# A nanobody against a putative quinol monooxygenase

The target is a putative quinol monooxygenase from Geminicoccus.

Target sequence: MITITAIIRAKPGHEEEVHQALLLSGSEGSAHEPGTLGYHVGRAVEDPAVFTTYERFASRQAMDLHNATTGKRFFDAVGHLLDGAPTFAVCEEIWVK

Starting nanobody, numbered sequentially along the chain: QVQLQESGGGLVQAGGSLRLSCAASERAFLLIAMGWFRQAPGREREFLAQIIVIYGLTYYAESVKDRTTISRDNAKNTVYLEMNNLNADDTGIYFCAASGFSSGEPPSSFDYWGQGTQVTVSS

Co-folded model of the target and the binder:
């Protein structure tokens, strides 16, 4: 099980565009990517410009497909509206309840 | 263990171009960010460019952004640096670097380093 954890900040005034793009990524991943086992989006309680993702993939190949399709579409659409580089970590799950 | 192998260094004429390659020995998903630095004799290591390899997002030092390109080939676990219009100040050892973590502010903190490849610009 491979995961991505991300922190993404929108530029001032572009928060809702980034918000909607993340929701689209989640819905497209769920609909079209059988190897994308989870796609969770959060919005920081204290900062409406900050979003998080937690993404779960069956394999590295499933992650690569997601990044090359849904991930690429996200960054093509709103990458220029992000404030700084996103923070990412690619992980193996150590413990799951 | 991650090993990084730079290639493409050597002698280049002033006004010419360089194209460096950096191949990673391990699977690319462990290398979220890759970058290029250089070091002239007696100077501190200088950031040139970085790429977030899973998404192709690029960042450049202001001093070189007009003549420098970083790119990737994820199938080969390889990142490239092209730099045009070279001059004597571009002489130095060029290092590839990699991280399994992308920070929000470039340049990232890099944990893995190649041994470097010498680039010498002649007049």
């Amino acid at each position: 099980m491979i995961t991505i954890t991300a922190i993404i900040r929108a530029k001032p005034g572009h928060e809702e565009e980034v918000h909607q793009a993340l929701l689209l990524s989640g819905s497209e991943g769920s609909a079209h990517e059988p190897g994308t086992l989870g796609y969770h989006v959060g919005r920081a309680v204290e900062d409406p410009a900050v979003f998080t993702t937690y993404e779960r993939f069956a394999s590295r190949q499933a992650m690569d497909l997601h990044n090359a399709t849904t991930g690429k579409r996200f960054f093509d659409a709103v990458g220029h509206l992000l404030d700084g580089a996103p923070t990412f970590a690619v992980c193996e799950e150590i413990w799951v309840k | 263990q991650v090993q990084l192998q730079e290639s493409g260094g050597g002698l280049v004429q002033a006004g010419g171009s360089l194209r460096l390659s950096c191949a990673a020995s391990e699977r690319a998903f462990l290398l979220i960010a890759m970058g290029w630095f250089r070091q002239a004799p007696g100077r501190e290591r200088e950031f040139l460019a970085q790429i977030i390899v899973i998404y192709g997002l690029t960042y450049y030092a202001e001093s070189v952004k007009d003549r420098t390109t970083i790119s990737r080939d994820n199938a080969k676990n390889t990142v490239y640096l092209e730099m045009n219009n070279l001059n004597a100040d571009d002489t130095g050892i060029y290092f590839c670097a990699a991280s399994g973590f992308s920070s929000g502010e470039p340049p990232s903190s890099f944990d893995y380093w190649g041994q470097g490849t010498q680039v010498t610009v002649s007049s």

Every structure and binding effect described here is predicted by computation, and none is measured.

## 1. R27M and L57Y

With R27M and L57Y, predicted affinity falls relative to the starting design, which remains the reference. The nanobody's Arg27, in CDR1, has no steady contact, whereas its Leu57, in CDR2, rests against Phe75 on a target helix. Tyrosine may be too bulky there, but the mutant cannot be placed reliably on the target, and either substitution could be responsible.

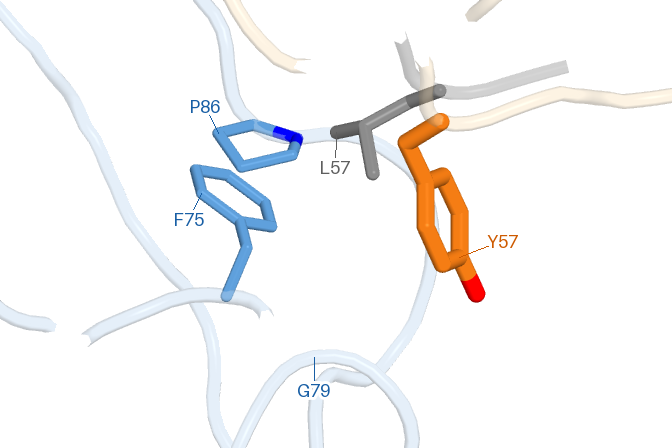
L57Y near target Phe75, Gly79 and Pro86, with the old side chain gray, the new one orange and target residues blue. These views use one predicted model apiece and draw its polar contacts as dashes; the text counts only contacts that most of the models share.

## 2. Y55M and S102V

Y55M with S102V is predicted to diminish binding, and the pair is dropped. In the reference, Tyr55 of CDR2 hydrogen-bonds to target Asn67 and packs against it, Phe75 and Phe88. Ser102 of CDR3 touches target Phe88 and hydrogen-bonds to the backbone there and at Pro86. The mutant's pose is uncertain, but methionine lacks the ring and both replacements lack a hydroxyl, so packing and polar contacts could each suffer.

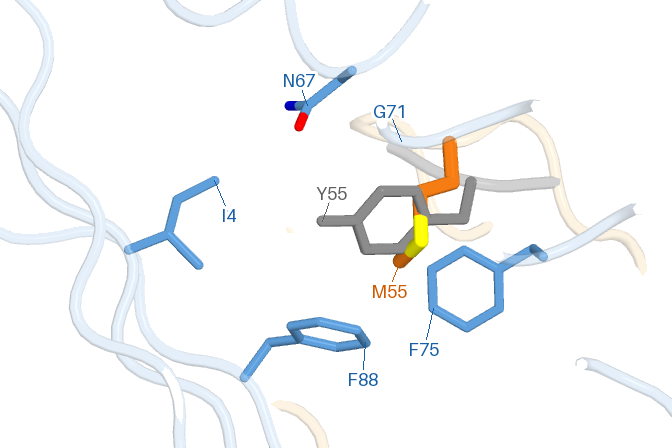
Y55M among target Ile4, Asn67, Gly71, Phe75 and Phe88.

## 3. R27D, F29E and S102Q

The mutant carrying R27D, F29E and S102Q is predicted to bind more weakly and is set aside. Glutamate replaces CDR1's Phe29, which lies against target Arg60, but no dependable pose emerges to support a salt bridge. Glutamine may also be too long to reproduce serine's bond to the target backbone. The individual effects cannot be separated.

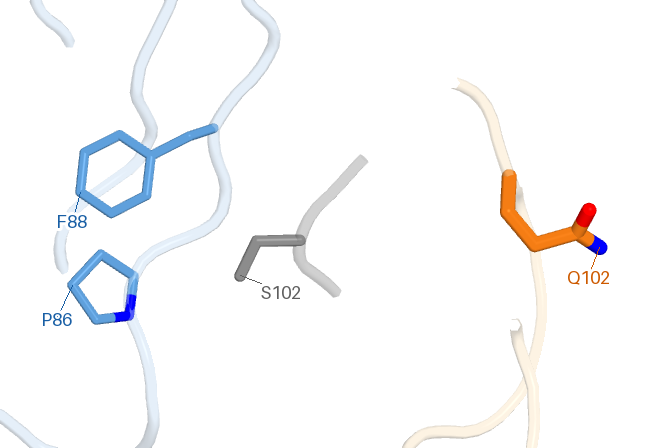
S102Q beside target Pro86 and Phe88, with the mutant laid onto the earlier design's pose.

## 4. I54L, Y55F and G104M

Under I54L, Y55F and G104M the modelled interface deteriorates, so the starting design stays. Nanobody Ile54 only grazes target Asn67, while Y55F deletes a hydroxyl able to bond to that residue. Gly104 of CDR3 makes backbone hydrogen bonds to target Ala85 and Thr87, a close approach that a side chain might obstruct. Without a trustworthy pose, these remain possibilities.

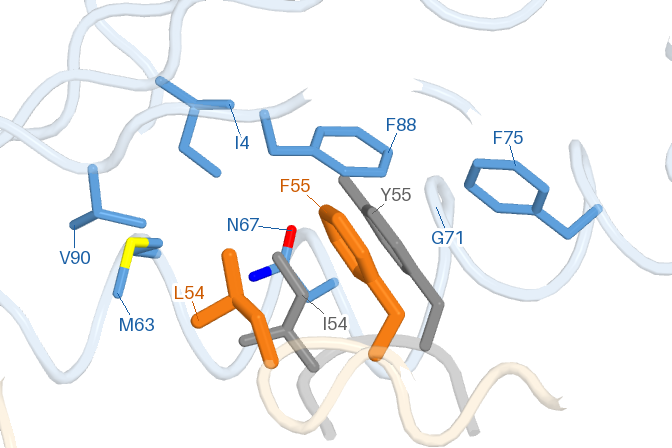
Y55F and I54L with target Ile4, Met63, Asn67, Gly71, Phe75, Phe88 and Val90.

## 5. L30R and I32P

L30R and I32P, both in CDR1, are predicted to boost binding, and this mutant becomes the reference. Where the nanobody's Leu30 had no steady partner, Arg30 packs against target Arg60, and the neighbouring Phe29 loses that contact. Ile32 lay along target Phe88, Ala89 and Val90; Pro32 touches only Phe88.

A narrower contact and an encounter between like charges do not readily explain a gain. Proline may hold the loop in a suitable shape, though neither substitution is tested alone.

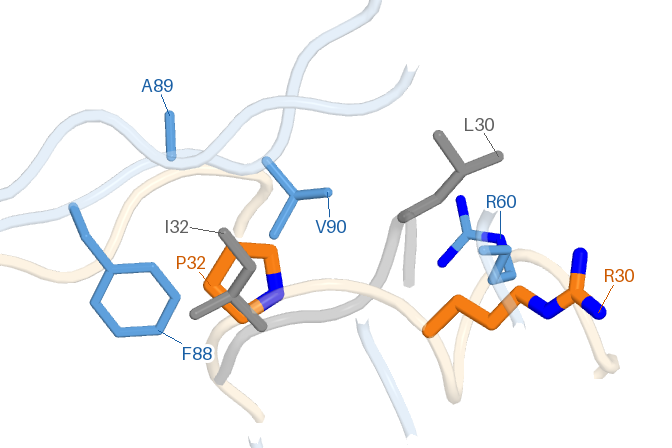
I32P and L30R with target Arg60, Phe88, Ala89 and Val90.

## 6. P32I and F101P

Predicted affinity falls sharply with P32I and F101P, which are not kept. The nanobody gives up both the proline against target Phe88 and the CDR3 ring that covers Thr87 on the same target strand. No convincing pose results. Proline at 101 removes a broad packing surface and restricts the backbone, which may add to any cost of restoring Ile32.

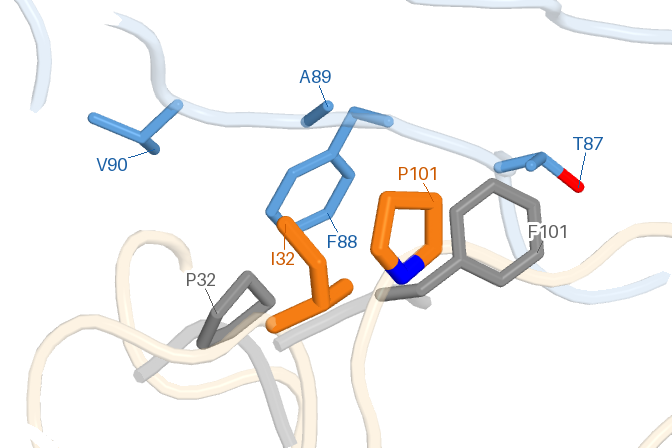
F101P and P32I along target Thr87, Phe88, Ala89 and Val90.

## 7. F101I

F101I alone reduces predicted binding, and the reference keeps Phe101. Its ring packs on target Thr87, whereas isoleucine merely brushes Thr87, Phe88 and Ala89. Nanobody Leu57 also loses target Pro86, and nanobody Pro106 loses Ala85. Hydrophobicity seems insufficient here: a flat ring probably covers the strand better than a branched chain does.

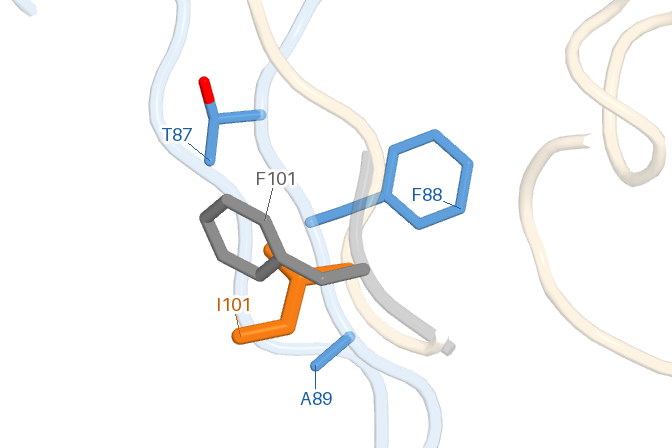
F101I beside target Thr87, Phe88 and Ala89.

## 8. R30L and S102T

The R30L, S102T mutant is predicted to bind more weakly and is discarded. Leu30 still packs on target Arg60, and Thr102 still hydrogen-bonds to the target backbone at Pro86 and Phe88. Elsewhere, however, nanobody Tyr55 trades target Asn67 and Phe88 for Gly71, and Leu57 leaves target Pro86. Nanobody Phe29 returns to Arg60, and the framework's Arg72 comes near that like charge. Either substitution might shift the fit enough to disturb CDR2.

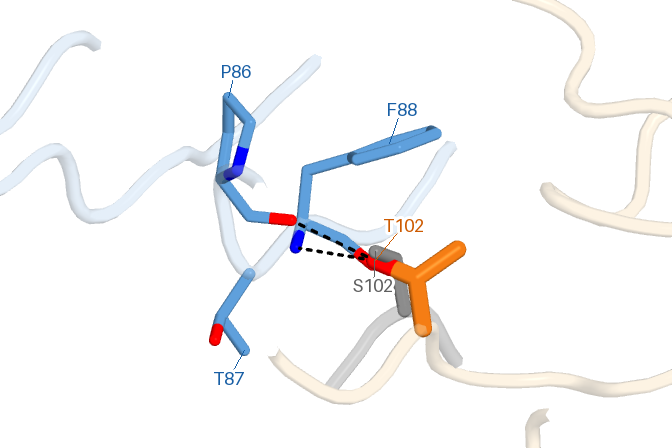
S102T beside target Pro86, Thr87 and Phe88.

## 9. I54Y, Y55W and E105Q

The modelled interface improves with I54Y, Y55W and E105Q, and all three enter the reference. Nanobody Ile54 packed only on target Phe88; Tyr54 reaches Asn67 as well. Trp55 keeps tyrosine's packing on target Asn67, Phe75 and Phe88, adds Gly71 and Pro86, and makes a hydrogen bond to Asn67 that the preceding reference lacked. The larger rings appear to bridge the target's helix and strand more fully.

Position 105 has no steady contact before or after. Nanobody Tyr59 gains target Gly84, while Arg30 and Pro106 lose their packing on target Arg60 and Ala85, respectively.

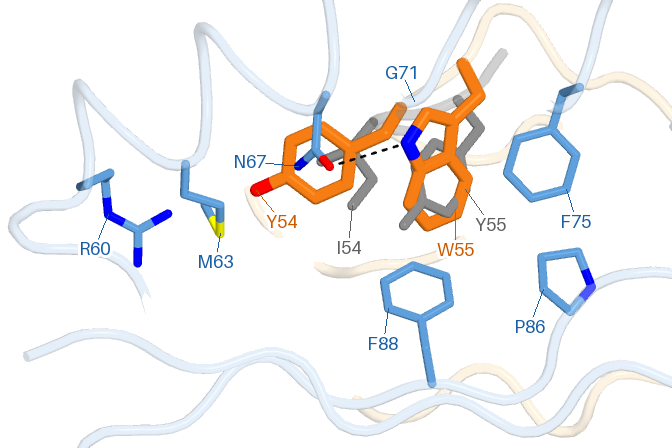
Y55W and I54Y with target Arg60, Met63, Asn67, Gly71, Phe75, Pro86 and Phe88.

## 10. P32L and G104H

P32L together with G104H greatly reduces predicted binding, leaving the reference as it is. Nanobody Pro32 rests on target Phe88, and Gly104 hydrogen-bonds through its backbone to target Thr87. Both have unusual backbone preferences that leucine and histidine may fail to reproduce. The mutant's placement is too uncertain to show which matters.

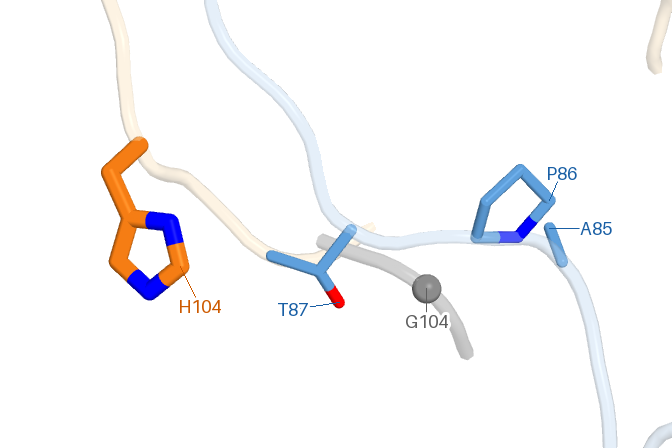
G104H near target Ala85, Pro86 and Thr87, with the mutant laid onto the earlier design's pose.

## 11. Y54I

When Y54I restores the original residue, predicted affinity falls steeply, so Tyr54 stays. Isoleucine retains target Phe88 but no longer packs on Asn67. In addition, nanobody Trp55 loses target Gly71 and Leu57 loses Pro86. This single reversal shows that Tyr54 contributes in its own right, probably by reaching the helix and helping to seat its CDR2 neighbours.

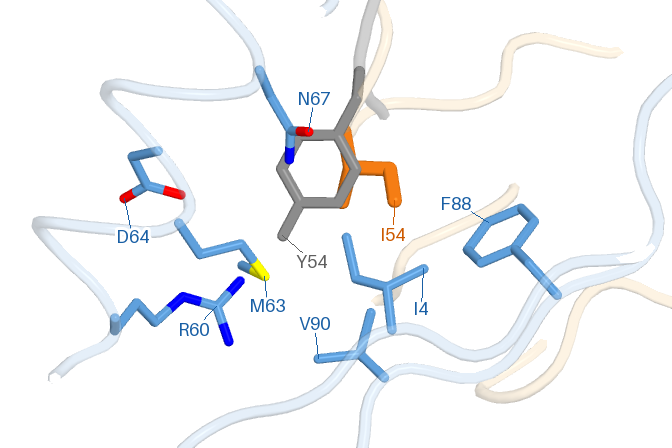
Y54I with target Ile4, Arg60, Met63, Asp64, Asn67, Phe88 and Val90.

## 12. F101E

F101E is predicted to diminish binding severely and is not adopted. The ring's packing on target Thr87 gives way to a backbone hydrogen bond with Val90. Nanobody Ser103 now pairs with the backbone of target Phe88, while Ser102 moves to Ala89 and loses Pro86 and Phe88. In CDR2, Tyr54 gains target Val90 but Trp55 loses Pro86. CDR3 seems to slide along the strand, and its new bonds apparently do not repay the loss.

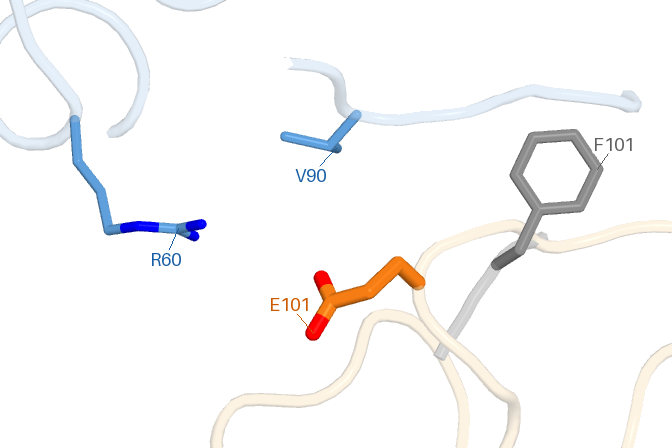
F101E with target Arg60 and Val90, the old binder laid onto the new pose.

## 13. Y59I

With Y59I, the nanobody is predicted to bind much more weakly; the reference retains tyrosine. Tyr59 of CDR2 lies against Gly84 and Ala85 in a target loop, and the mutant has no well-defined pose. Such small residues leave the backbone exposed, a surface that a long, flat side chain probably covers better than isoleucine can.

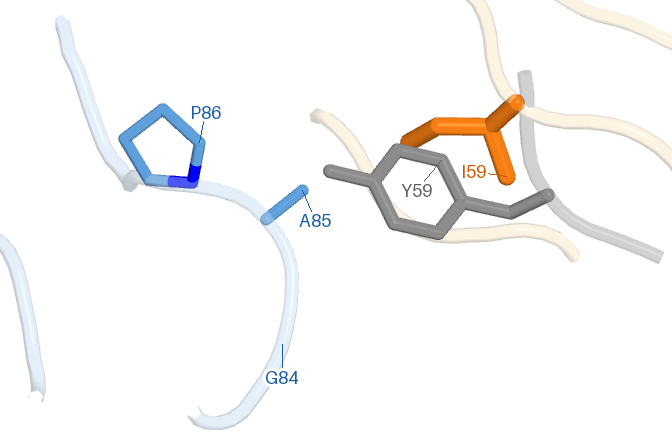
Y59I beside target Gly84, Ala85 and Pro86.

## 14. P106S

Predicted affinity rises with P106S, and the mutant takes over as the reference. Neither proline nor serine at this CDR3 position holds a steady contact with the target. The gains lie elsewhere: nanobody Ser103 now packs on and hydrogen-bonds to target Thr87, and Val53 reaches target Phe88. The effect is presumably indirect, with removal of proline letting the loop settle against the strand.

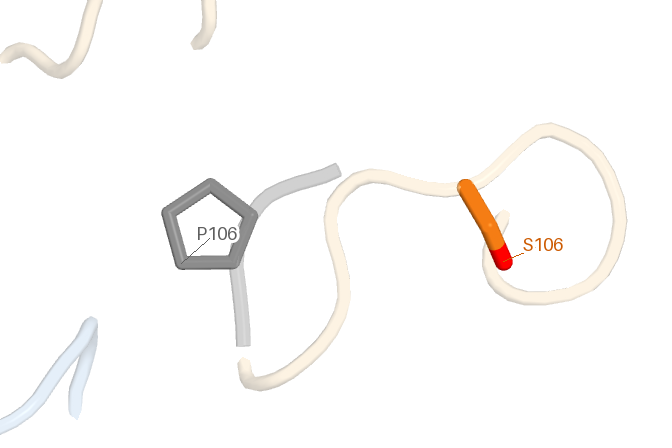
P106S, with the old binder laid onto the new pose and no target residue close enough to be drawn.

## 15. Y54G and F101V

The modelled interface deteriorates markedly with Y54G and F101V, and neither is carried forward. Gly54 only skims target Asn67 and Ala68, and Val101 only skims Thr87, Phe88 and Ala89. Nanobody Val53, Leu57 and Tyr59 lose target Phe88, Pro86 and Gly84, respectively, although Ser102 regains a backbone bond to Phe88. As with the single substitutions at 54 and 101, removing a ring appears to loosen packing beyond its own site.

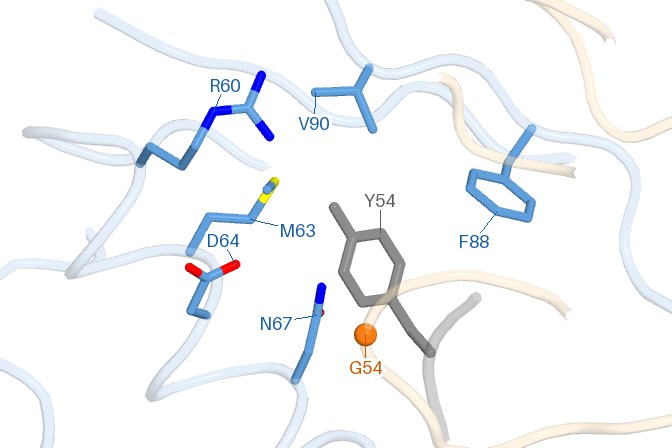
Y54G with target Arg60, Met63, Asp64, Asn67, Phe88 and Val90.

## 16. Y59V and S102I

Combining Y59V and S102I lowers predicted affinity substantially, so the reference stands. Val59 loses target Gly84 and hardly reaches Ala85. Ile102 lacks serine's hydrogen bond to the backbone of target Pro86 and meets the strand only lightly. Nanobody Val53 and Leu57 also lose target Phe88 and Pro86. Since Y59I was very costly alone, the loss of tyrosine might account for much of this result.

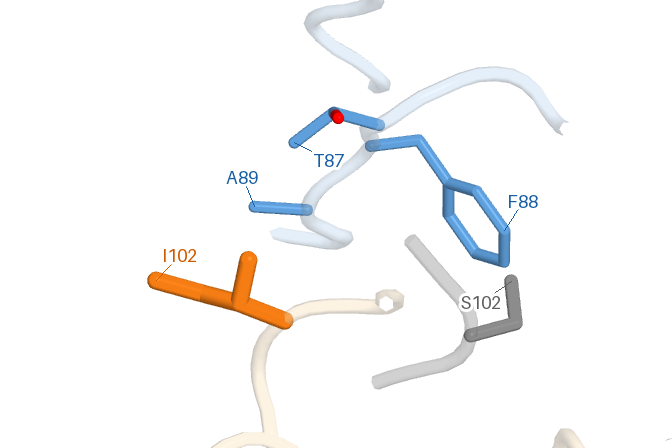
S102I near target Thr87, Phe88 and Ala89, with the old binder laid onto the new pose.

## 17. W55Y

Reverting with W55Y leaves predicted binding far weaker, and Trp55 is retained. The indole hydrogen-bonds to target Asn67 and spans the surface from Gly71 and Phe75 to Pro86 and Phe88; with tyrosine, no reliable pose is found. Both residues are aromatic and can donate a hydrogen bond, so tryptophan's advantage probably lies in its size and shape.

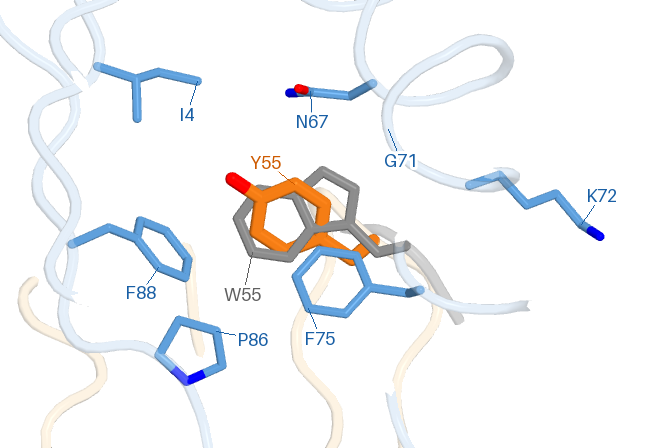
W55Y among target Ile4, Asn67, Gly71, Lys72, Phe75, Pro86 and Phe88.

## 18. P32I, W55Y and S102F

P32I, W55Y and S102F together are predicted to diminish binding greatly, and the reference is unchanged. Tyr55 keeps the helix contacts, including the bond to target Asn67, but misses Pro86 and Phe88. Phe102 packs on target Thr87 and Ala89 without serine's bond to Pro86, and Ile32 adds target Val90.

New hydrogen bonds join nanobody Tyr54 to target Asp64 and Phe101 to the Val90 backbone, and nanobody Tyr59 gains Pro86. Yet Val53 and Tyr54 leave target Phe88, and Leu57 leaves Pro86. Contacts around the periphery seem a poor exchange for enclosing Phe88.

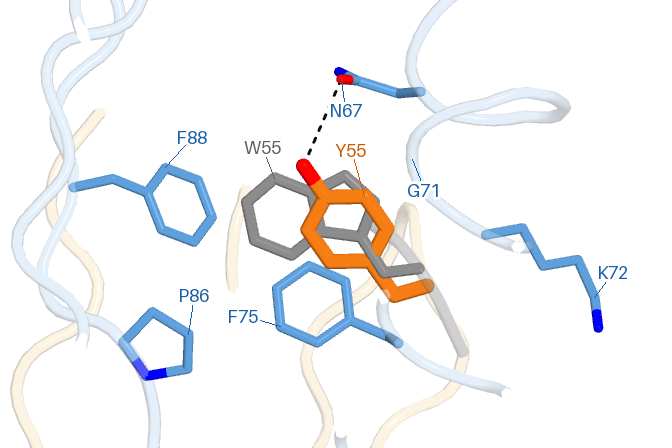
W55Y with target Asn67, Gly71, Lys72, Phe75, Pro86 and Phe88.

## The final design and what the target favors

Mutant 14 is the best design, carrying L30R, I32P, I54Y, Y55W, E105Q and P106S. Its interface is modelled with confidence, and it is predicted to bind far more tightly than the starting nanobody.

Final sequence: QVQLQESGGGLVQAGGSLRLSCAASERAFRLPAMGWFRQAPGREREFLAQIIVYWGLTYYAESVKDRTTISRDNAKNTVYLEMNNLNADDTGIYFCAASGFSSGQSPSSFDYWGQGTQVTVSS

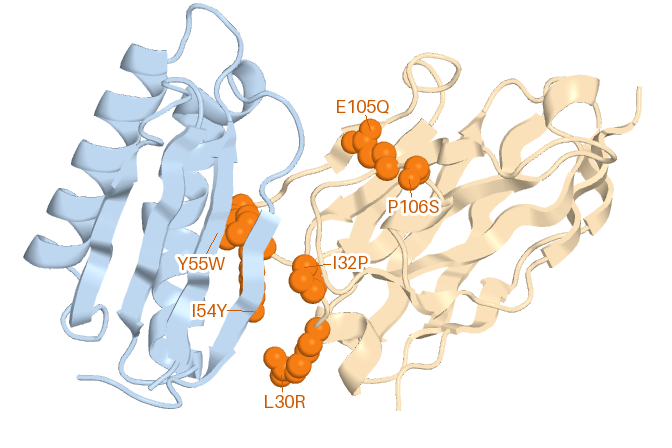
The final complex, with the target pale blue, the binder pale orange and side chains that differ from the start as orange spheres.

The predictions favor a binder that surrounds target Phe88, here with Pro32, Ile52, Val53, Tyr54, Trp55 and Ser102. Large aromatics carry the interface. Binder Tyr54 and Trp55 link Phe88 to the helix at Asn67, Tyr59 covers the target's Gly84–Ala85 loop, and Phe101 covers target Thr87. Each has the support of a single substitution, and Leu57 extends the packing to target Phe75 and Pro86.

Along the target strand, the models favor small CDR3 residues that hydrogen-bond: Ser102, Ser103 and Gly104. Serine is preferred to proline at binder position 106, apparently for loop shape. The evidence for Pro32, Leu57, Ser102 and Gly104 comes only from combined substitutions, and Arg30 and Gln105 have no demonstrated benefit of their own.

The predictions argue against shrinking the aromatics at binder positions 54, 55, 59 and 101, against glutamate at 101 and, less certainly, against enlarging 102 or 104 or replacing Pro32.